Client: My target is the host attachment protein from Brevundimonas: MPRKHRALFVLADGGRARFVERDPETRAFRTVREIDGAGSLAEVREERRRNPAVRSVQSATGASHTTGVEDPYRQAKAEFATGVAEAAVQALRSRGDHALILVAPARILGVLKDAIGATAPIADTLDRDLTKAPDIELERWLAPLERALNPVVPRP

My starting minibinder is: MSAMRALFAEFEEYAEYLQRNGGTHREYRAFFNVKLFQFRELLKENGASPKQRRLYRVLARIVEAVDPDDDKTDLDAILDEFLDVLRSQ

Computed backbone of the complex, before any changes:
């Protein structure tokens, strides 16, 4: 039974993302796109430094009670993840036989899944930050997910 | 119409394959998530009867009940339930 779907892996955290797929010729995983959100987060930190009035009153308990205002840094991370989700959906439009596999920390997985919704097939998720792992180290993490999406059918 | 019939045949064929050969909860969930997405797209393109929308919701609930990090215990029971729902009127 031939493979029915190929995986486009989205490796992300709050500030970096990588799109990874198995190279059909070399059979190794390779990063095909990188998205860097560090500039946006740096801009948020710089804006807070220049405009101390934007610094909201943080509650002593750590829970936010500021009406309608979230931590700008956390918001920038969520906006970054939303942008990653949009890019991933767009990447699938040129890949008709692919499905997404999302690999990210749990909070980022939630944002990615919410932003993707029902617009693209999400086959699986893995709660792990692999954004810093070099391509050569990805096999042990990604191959099991790839096999689950396309189990090899050995019997004729 | 014929695309829907083909999709249901794929559901049944793969579920029966897994019953014969085994599989992990992660394998079950990954395949059925993709196929349920395809089912939803067909319903949007062709219109959905109340029965078809109900079937989609039941199948989605069954797939969501499969925990990819769980023991293989009860996997055959889950496949039996899925096939029963798929084959019901």
């Amino acid at each position: 039974m031939p493979r029915k779907h190929r995986a486009l892996f989205v490796l992300a955290d709050g500030g970096r993302a990588r799109f990874v797929e198995r190279d059909p010729e070399t059979r190794a995983f390779r990063t095909v796109r990188e998205i860097d959100g560090a500039g946006s987060l740096a801009e948020v930190r710089e804006e807070r430094r220049r405009n101390p009035a934007v610094r909201s009153v943080q509650s002593a308990t750590g829970a936010s009670h500021t009406t309608g205002v979230e931590d700008p840094y956390r918001q920038a991370k969520a906006e970054f993840a939303t942008g990653v989700a949009e890019a991933a959906v767009q990447a699938l439009r040129s890949r008709g036989d692919h499905a997404l596999i999302l690999v990210a920390p749990a909070r980022i997985l939630g944002v990615l899944k919410d932003a993707i919704g029902a617009t693209a097939p999400i086959a699986d998720t893995l709660d792990r930050d692999l954004t810093k792992a070099p391509d050569i180290e990805l096999e042990r993490w990604l191959a099991p997910l790839e096999r689950a999406l396309n189990p090899v059918v050995p019997r004729p | 119409m014929s695309a829907m019939r083909a999709l249901f045949a794929e559901f049944e064929e793969y579920a029966e394959y897994l019953q014969r050969n085994g599989g992990t909860h992660r394998e079950y969930r990954a395949f059925f998530n993709v196929k349920l997405f395809q089912f939803r797209e067909l319903l949007k393109e062709n219109g959905a009867s109340p029965k078809q929308r109900r079937l989609y919701r039941v199948l989605a609930r069954i797939v969501e009940a499969v925990d990819p990090d769980d023991d293989k215990t009860d996997l055959d029971a889950i496949l039996d339930e899925f096939l029963d729902v798929l084959r019901s009127q």

Consultant: All the structures and binding changes I describe are computed predictions, not measurements.

Client: The first round is A30Q and N33F. Binder A30 rests on target L149, and N33 hydrogen-bonds to the backbone of target A123. Is binding tightened or loosened?

Consultant: Loosened, by the look of the prediction, and the binder has no reliable placement. Phenylalanine cannot make asparagine's hydrogen bond, and glutamine may crowd alanine's spot. Either could be responsible.

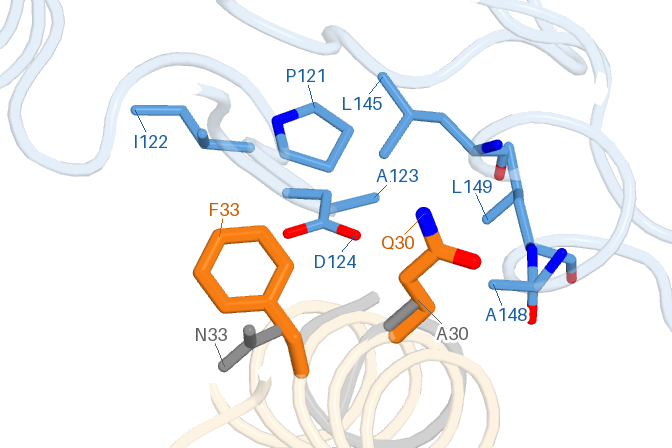
A30Q and N33F overlaid on the earlier pose near target A123 and L149, with old side chains gray, new ones orange and target residues blue. The close-ups each come from a single predicted structure, whose polar contacts are dashed; the text counts only contacts that most of the models share.

Client: Now Y17W, N33E and K35S. Y17 lies against target V153, N33 holds target A123, and K35 grazes target H5. Summarise the consequence.

Consultant: Reduced binding is predicted, with no trustworthy pose. Glutamate lacks asparagine's hydrogen-bond donor, which might cost the link to the target backbone, though the other substitutions could contribute.

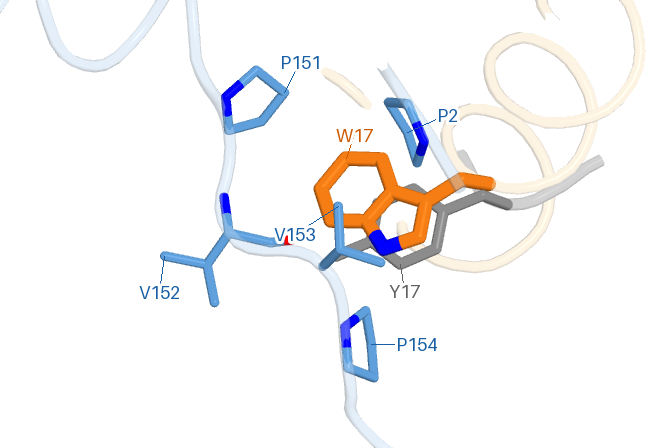
Y17W beside target P151 through P154.

Client: Take E10D, V34Y and R40Y. E10 has no lasting contact, V34 touches target H5 and A123, and R40 hydrogen-bonds to the backbone of target A118. Up, down or flat?

Consultant: Down, in the model, and the docking is uncertain. Tyrosine may be too bulky for valine's place, or a poor stand-in for arginine's long, flexible hydrogen-bond donor.

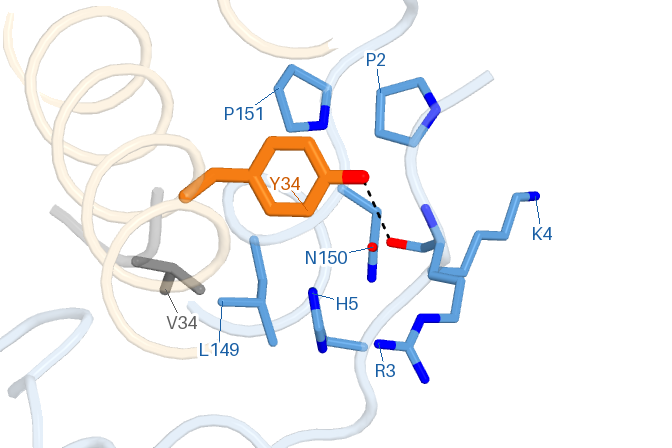
V34Y near target H5, L149 and P151.

Client: What about E13L and Q38E? E13 only brushes target M1, and Q38 target H5. I need at least the parent sequence's binding. Does this clear that bar?

Consultant: Yes, and it is predicted to surpass it. L13 packs against target V153, and E38 hydrogen-bonds to target H5. Binder E10 and F31 also reach target P2 and P151 respectively, while R26 leaves target A148. A nonpolar partner for valine and an acceptor for histidine could both help. This becomes the parent sequence.

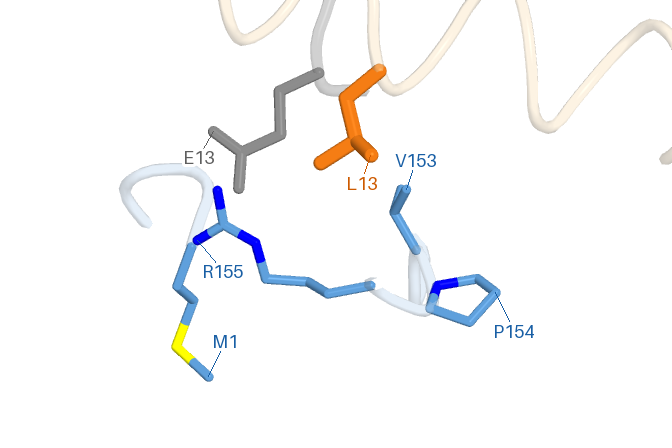
E13L with target M1, V153, P154 and R155.

Client: Next, E10D, R29H and K35M. E10 touches target P2 and hydrogen-bonds to the backbone of target R3, R29 forms a salt bridge with target D124, and K35 skims target H5. Frankly, is this bad news?

Consultant: Yes, predicted binding suffers badly, and no clear pose emerges. Aspartate has less reach than glutamate, and histidine is short and mostly neutral, so both the hydrogen bond and the salt bridge may be at risk.

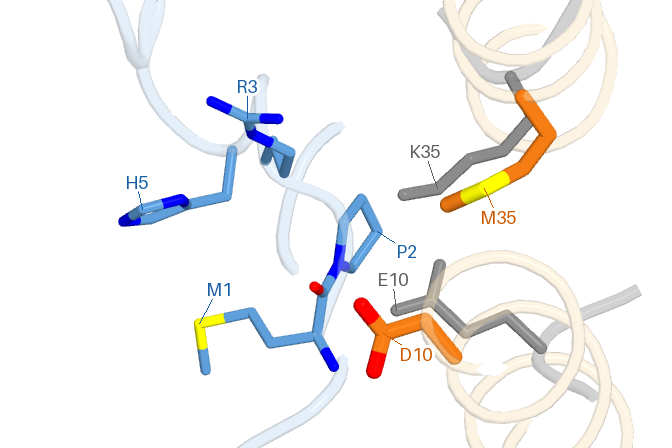
E10D and K35M near target M1, P2, R3 and H5.

Client: Consider E27L, F37M and R40Q. E27 meets target A148, F37 covers target T119, A120 and P121, and R40 leans on target A118. Worth pursuing?

Consultant: No, it is expected to bind much worse, with its position unresolved. Losing a flat aromatic ring against the target's proline-containing loop is one plausible cause among the three substitutions.

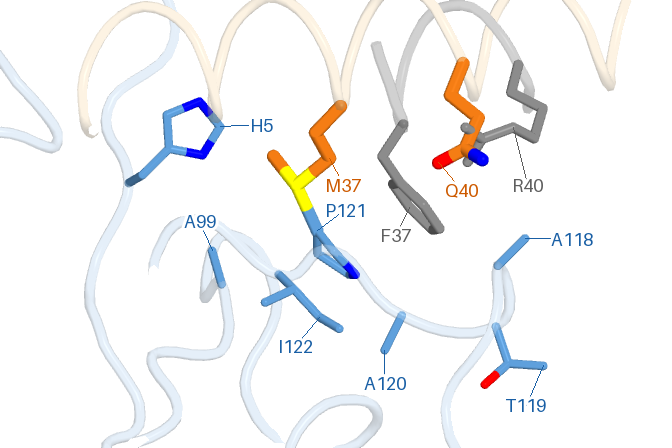
F37M and R40Q by the target's A118 to I122 loop.

Client: Then F37W, E45K and I62G. F37 sits on that same loop, while E45 and I62 make no regular target contact. Tighter or looser?

Consultant: Much tighter, the prediction says. W37 keeps the packing, extends it to target A118 and hydrogen-bonds to that residue's backbone. Binder R26 regains target A148 as A30 loses it. K45 and G62 stay off the target, so tryptophan's broader ring and NH donor are the likeliest explanation, although untested alone. All three enter the parent sequence.

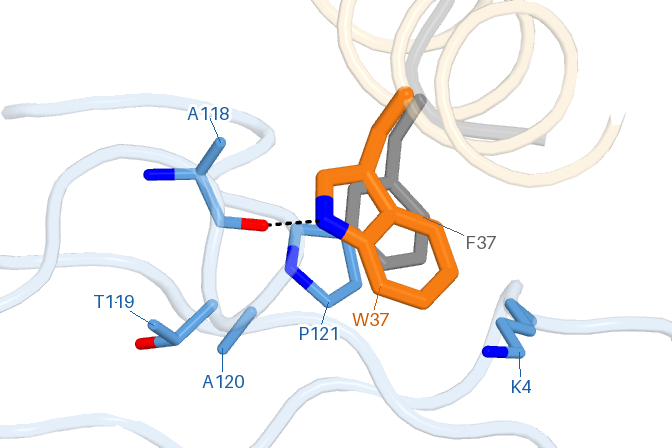
F37W with target A118, T119, A120 and P121.

Client: This round has A30L, V34H and K35L. A30 touches target L149, V34 touches target A123, and K35 is near the like-charged target R3. How would you sum it up?

Consultant: Sharply reduced binding in the model, and no dependable pose. Any relief of charge repulsion seems outweighed, perhaps because larger side chains at 30 and 34 hold the helix off the target.

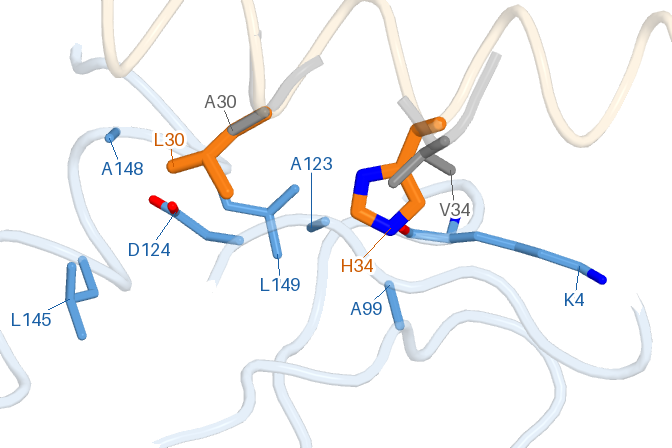
V34H and A30L superimposed on the earlier pose, near target A123, D124 and L149.

Client: Try R26L, A30V and E38L. R26 forms a salt bridge with target D124 and packs against target L145 and A148. A30 meets target L149, and E38 now just grazes target R3. Which way does binding go?

Consultant: Far down, as computed, with no settled placement. Leucine cannot replace the salt bridge, and branched valine suits a helix less well than alanine. Their effects cannot be separated here.

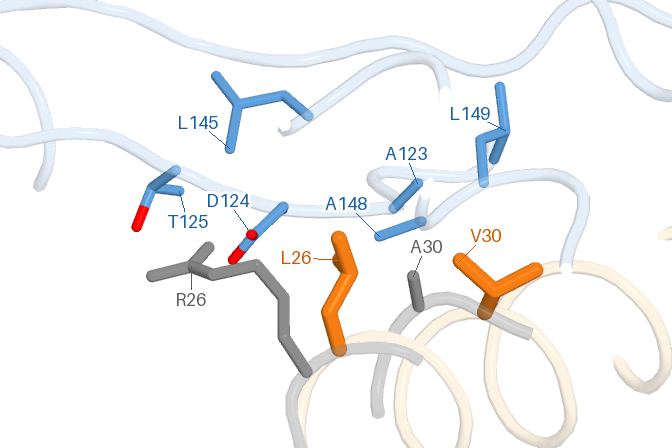
R26L and A30V near target D124, L145 and L149.

Client: How about A30G, K35R and E38T? The old residues lie against target L149, near target R3 and at the edge of R3, respectively. Does this at least match the parent sequence?

Consultant: No, it is predicted to fall far short. R35 hydrogen-bonds to target H5 and the R3 backbone, but G30 hardly reaches target A123 and L149, and T38 makes no stable contact. Glycine may sacrifice packing and helix stability that new hydrogen bonds cannot repay.

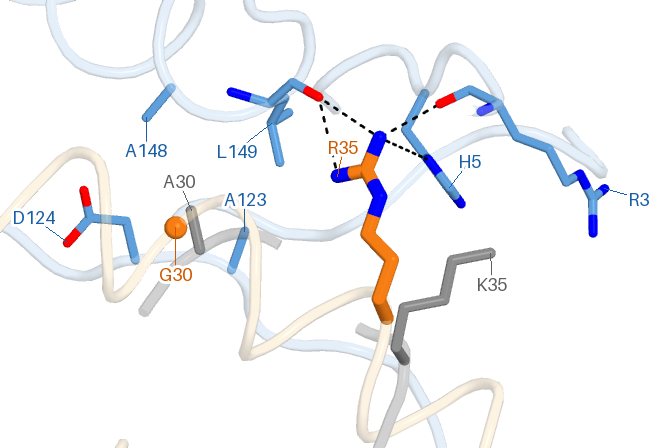
K35R and A30G with target R3, H5, A123 and L149.

Client: Now A30V with V34E, where the old residues touch target L149 and A123 respectively. Should I worry?

Consultant: Yes, modelled binding drops steeply and the pose is uncertain. Burying glutamate's charge against a nonpolar residue would be costly, and valine may be too wide at 30.

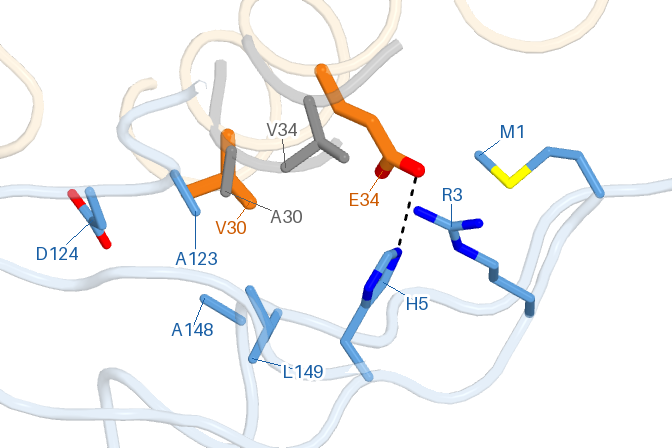
A30V and V34E near target H5, A123 and L149.

Client: Next come Y14L, R26M and A30Y. Y14 rests on target P151, R26 pairs with target D124, and A30 touches target L149. Is this one to follow up?

Consultant: No, it is predicted to bind far worse, without a convincing pose. Methionine keeps much of arginine's length but none of its charge, and tyrosine probably overfills the space at 30.

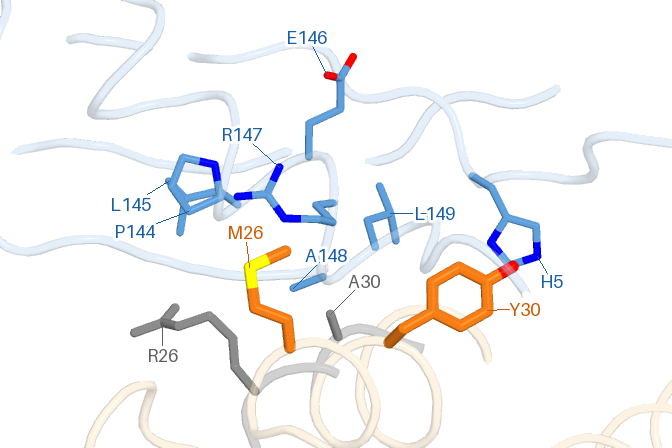
R26M and A30Y laid over the earlier pose, beside target L145, A148 and L149.

Client: What of E27V and K35L? E27 packs against target A148, and K35 neighbours target R3. Does the grip tighten or loosen?

Consultant: It loosens greatly in the prediction. V27 still touches target A148, and L35 has no persistent contact. The contacts do not explain so large a loss.

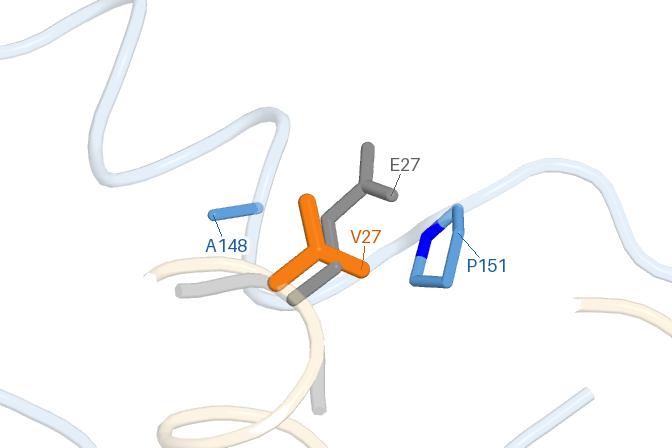
E27V with target A148 and P151.

Client: Take E10R with R26M and A30Y. E10 now has a salt bridge to target R3, R26 has one to target D124, and A30 meets target L149. Your summary?

Consultant: Greatly reduced predicted binding, with no credible docking. E10R would turn attraction into repulsion, but the other two substitutions already appeared in a poor variant, so its own cost is unclear.

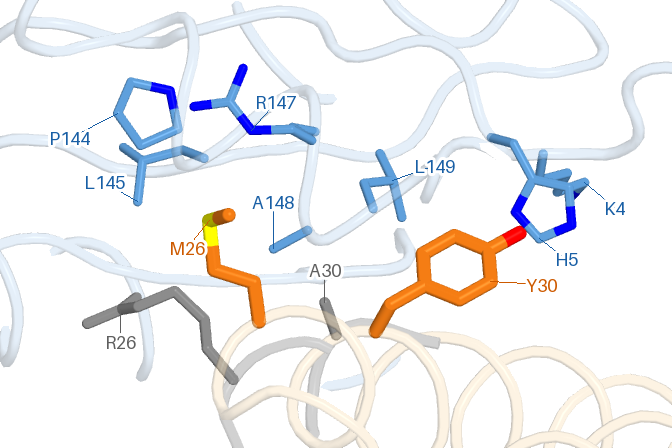
R26M and A30Y placed on the earlier pose, near target H5, L145 and L149.

Client: Now Y17H and K45E. Y17 hydrogen-bonds to the backbone of target V152, and K45 is off the interface. Up, down or flat?

Consultant: About flat, by the model. H17 keeps that hydrogen bond and touches target P154, while E45 stays off the target. Histidine seems an adequate replacement, and the charge at 45 probably matters little. The parent sequence stays as it is.

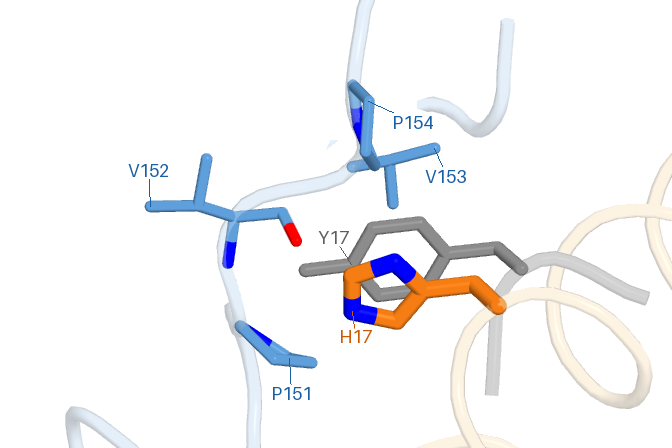
Y17H alongside target V152 and P154.

Client: Suppose Y17H comes with A3P and D69S. Y17 has its bond to target V152, and neither A3 nor D69 holds the target. Does that meet my bar?

Consultant: No, the prediction puts it far below. H17 touches target P154 but lacks the hydrogen bond, and P3 and S69 make no steady contact. Since Y17H was tolerated before, I suspect its companions, which might disturb the first helix or the loop at 69.

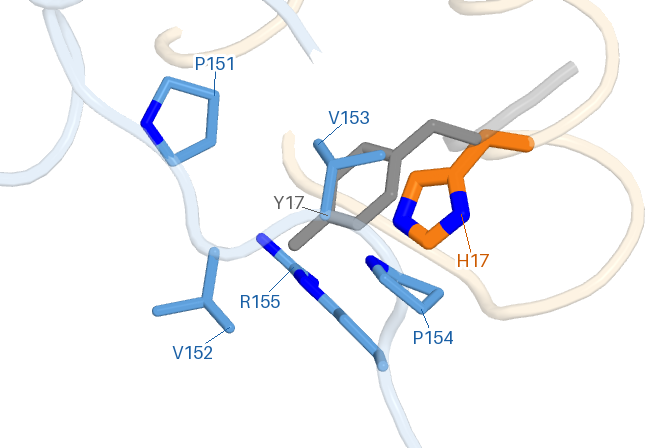
Y17H near target V152, P154 and R155.

Client: And Y17H with Y14V and E16A? Y14 lies on target P151, Y17 bonds to target V152, and E16 has no regular partner. Is that bad news?

Consultant: No, good news: predicted binding rises. V14 packs against target P2 and V152, H17 rests on V152, and A16 stays clear. Binder L18 and E27 both gain target P151. The smaller valine may let the helix nestle closer, though no variant isolates it. This is the new parent sequence.

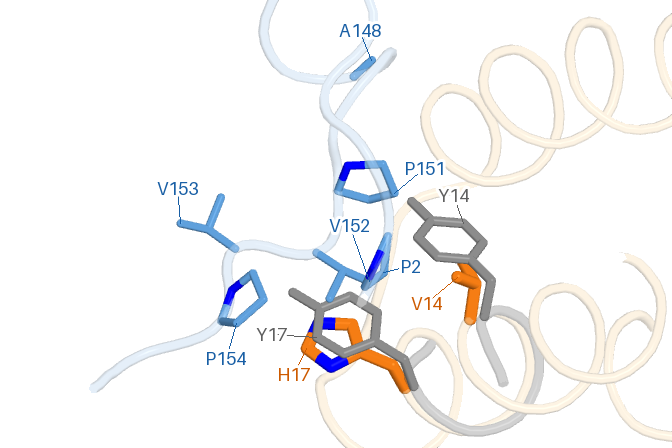
Y17H and Y14V with target P2, P151 and V152.

Client: Consider F8L, F11I and L36K. None of the old residues steadily touches the target. Worth pursuing?

Consultant: No, it is expected to bind much worse. The new residues also stay off the target, yet contacts shift. Binder L13 and H17 gain target V153, and H17 bonds to the V152 backbone, while V14 loses V152, and L18 and E27 lose target P151. Altered packing within the binder may have moved its helices.

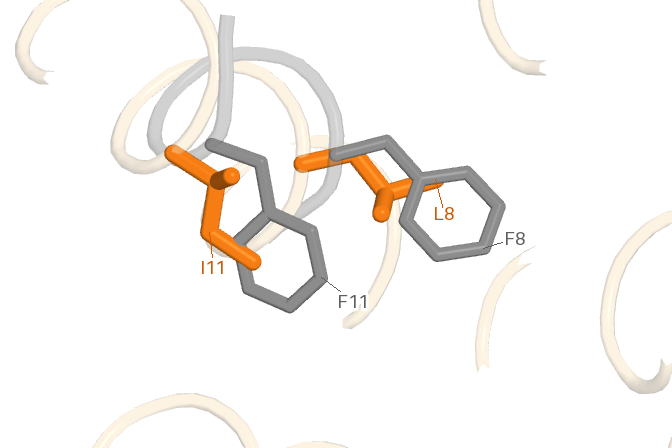
F8L and F11I, with no target residue near enough to show.

Client: Which design comes out best overall?

Consultant: The one carrying E13L, Y14V, E16A, Y17H, F37W, Q38E, E45K and I62G. It has a confidently modelled interface and far better predicted binding than the start: MSAMRALFAEFELVAAHLQRNGGTHREYRAFFNVKLWEFRELLKKNGASPKQRRLYRVLARGVEAVDPDDDKTDLDAILDEFLDVLRSQ

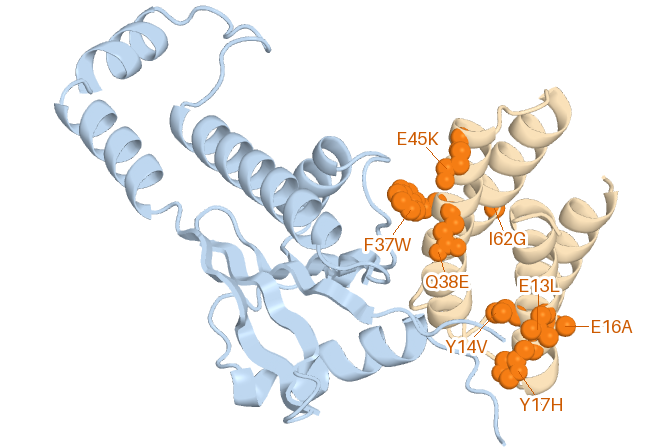
The final complex, with the target pale blue, the binder pale orange and side chains that differ from the start as orange spheres.

Client: So what does this target want from a binder?

Consultant: The predictions favor two helices laid across a largely nonpolar surface, with a few polar anchors. On the binder's second helix, that means arginine at 26 for target D124, alanine at 30 against target A123 and D124, asparagine at 33 for the A123 backbone, and compact valine at 34. Tryptophan at 37 covers target A120 and P121 and bonds to the backbone of A118, which binder R40 also touches.

On the first helix, they favor E10, L13 and V14 around target P2, and V14 and H17 against target V152. Binder L18, E27 and F31 gather on target P151.

They disfavor anything larger or smaller than alanine at 30, bulk or charge at 34, losing the charge at 26 or the amide at 33, and disturbing the binder's own hydrophobic packing. Every variant replacing K35 also fares worse, for no clear reason. Since substitutions always come in groups, each single-position preference remains an inference.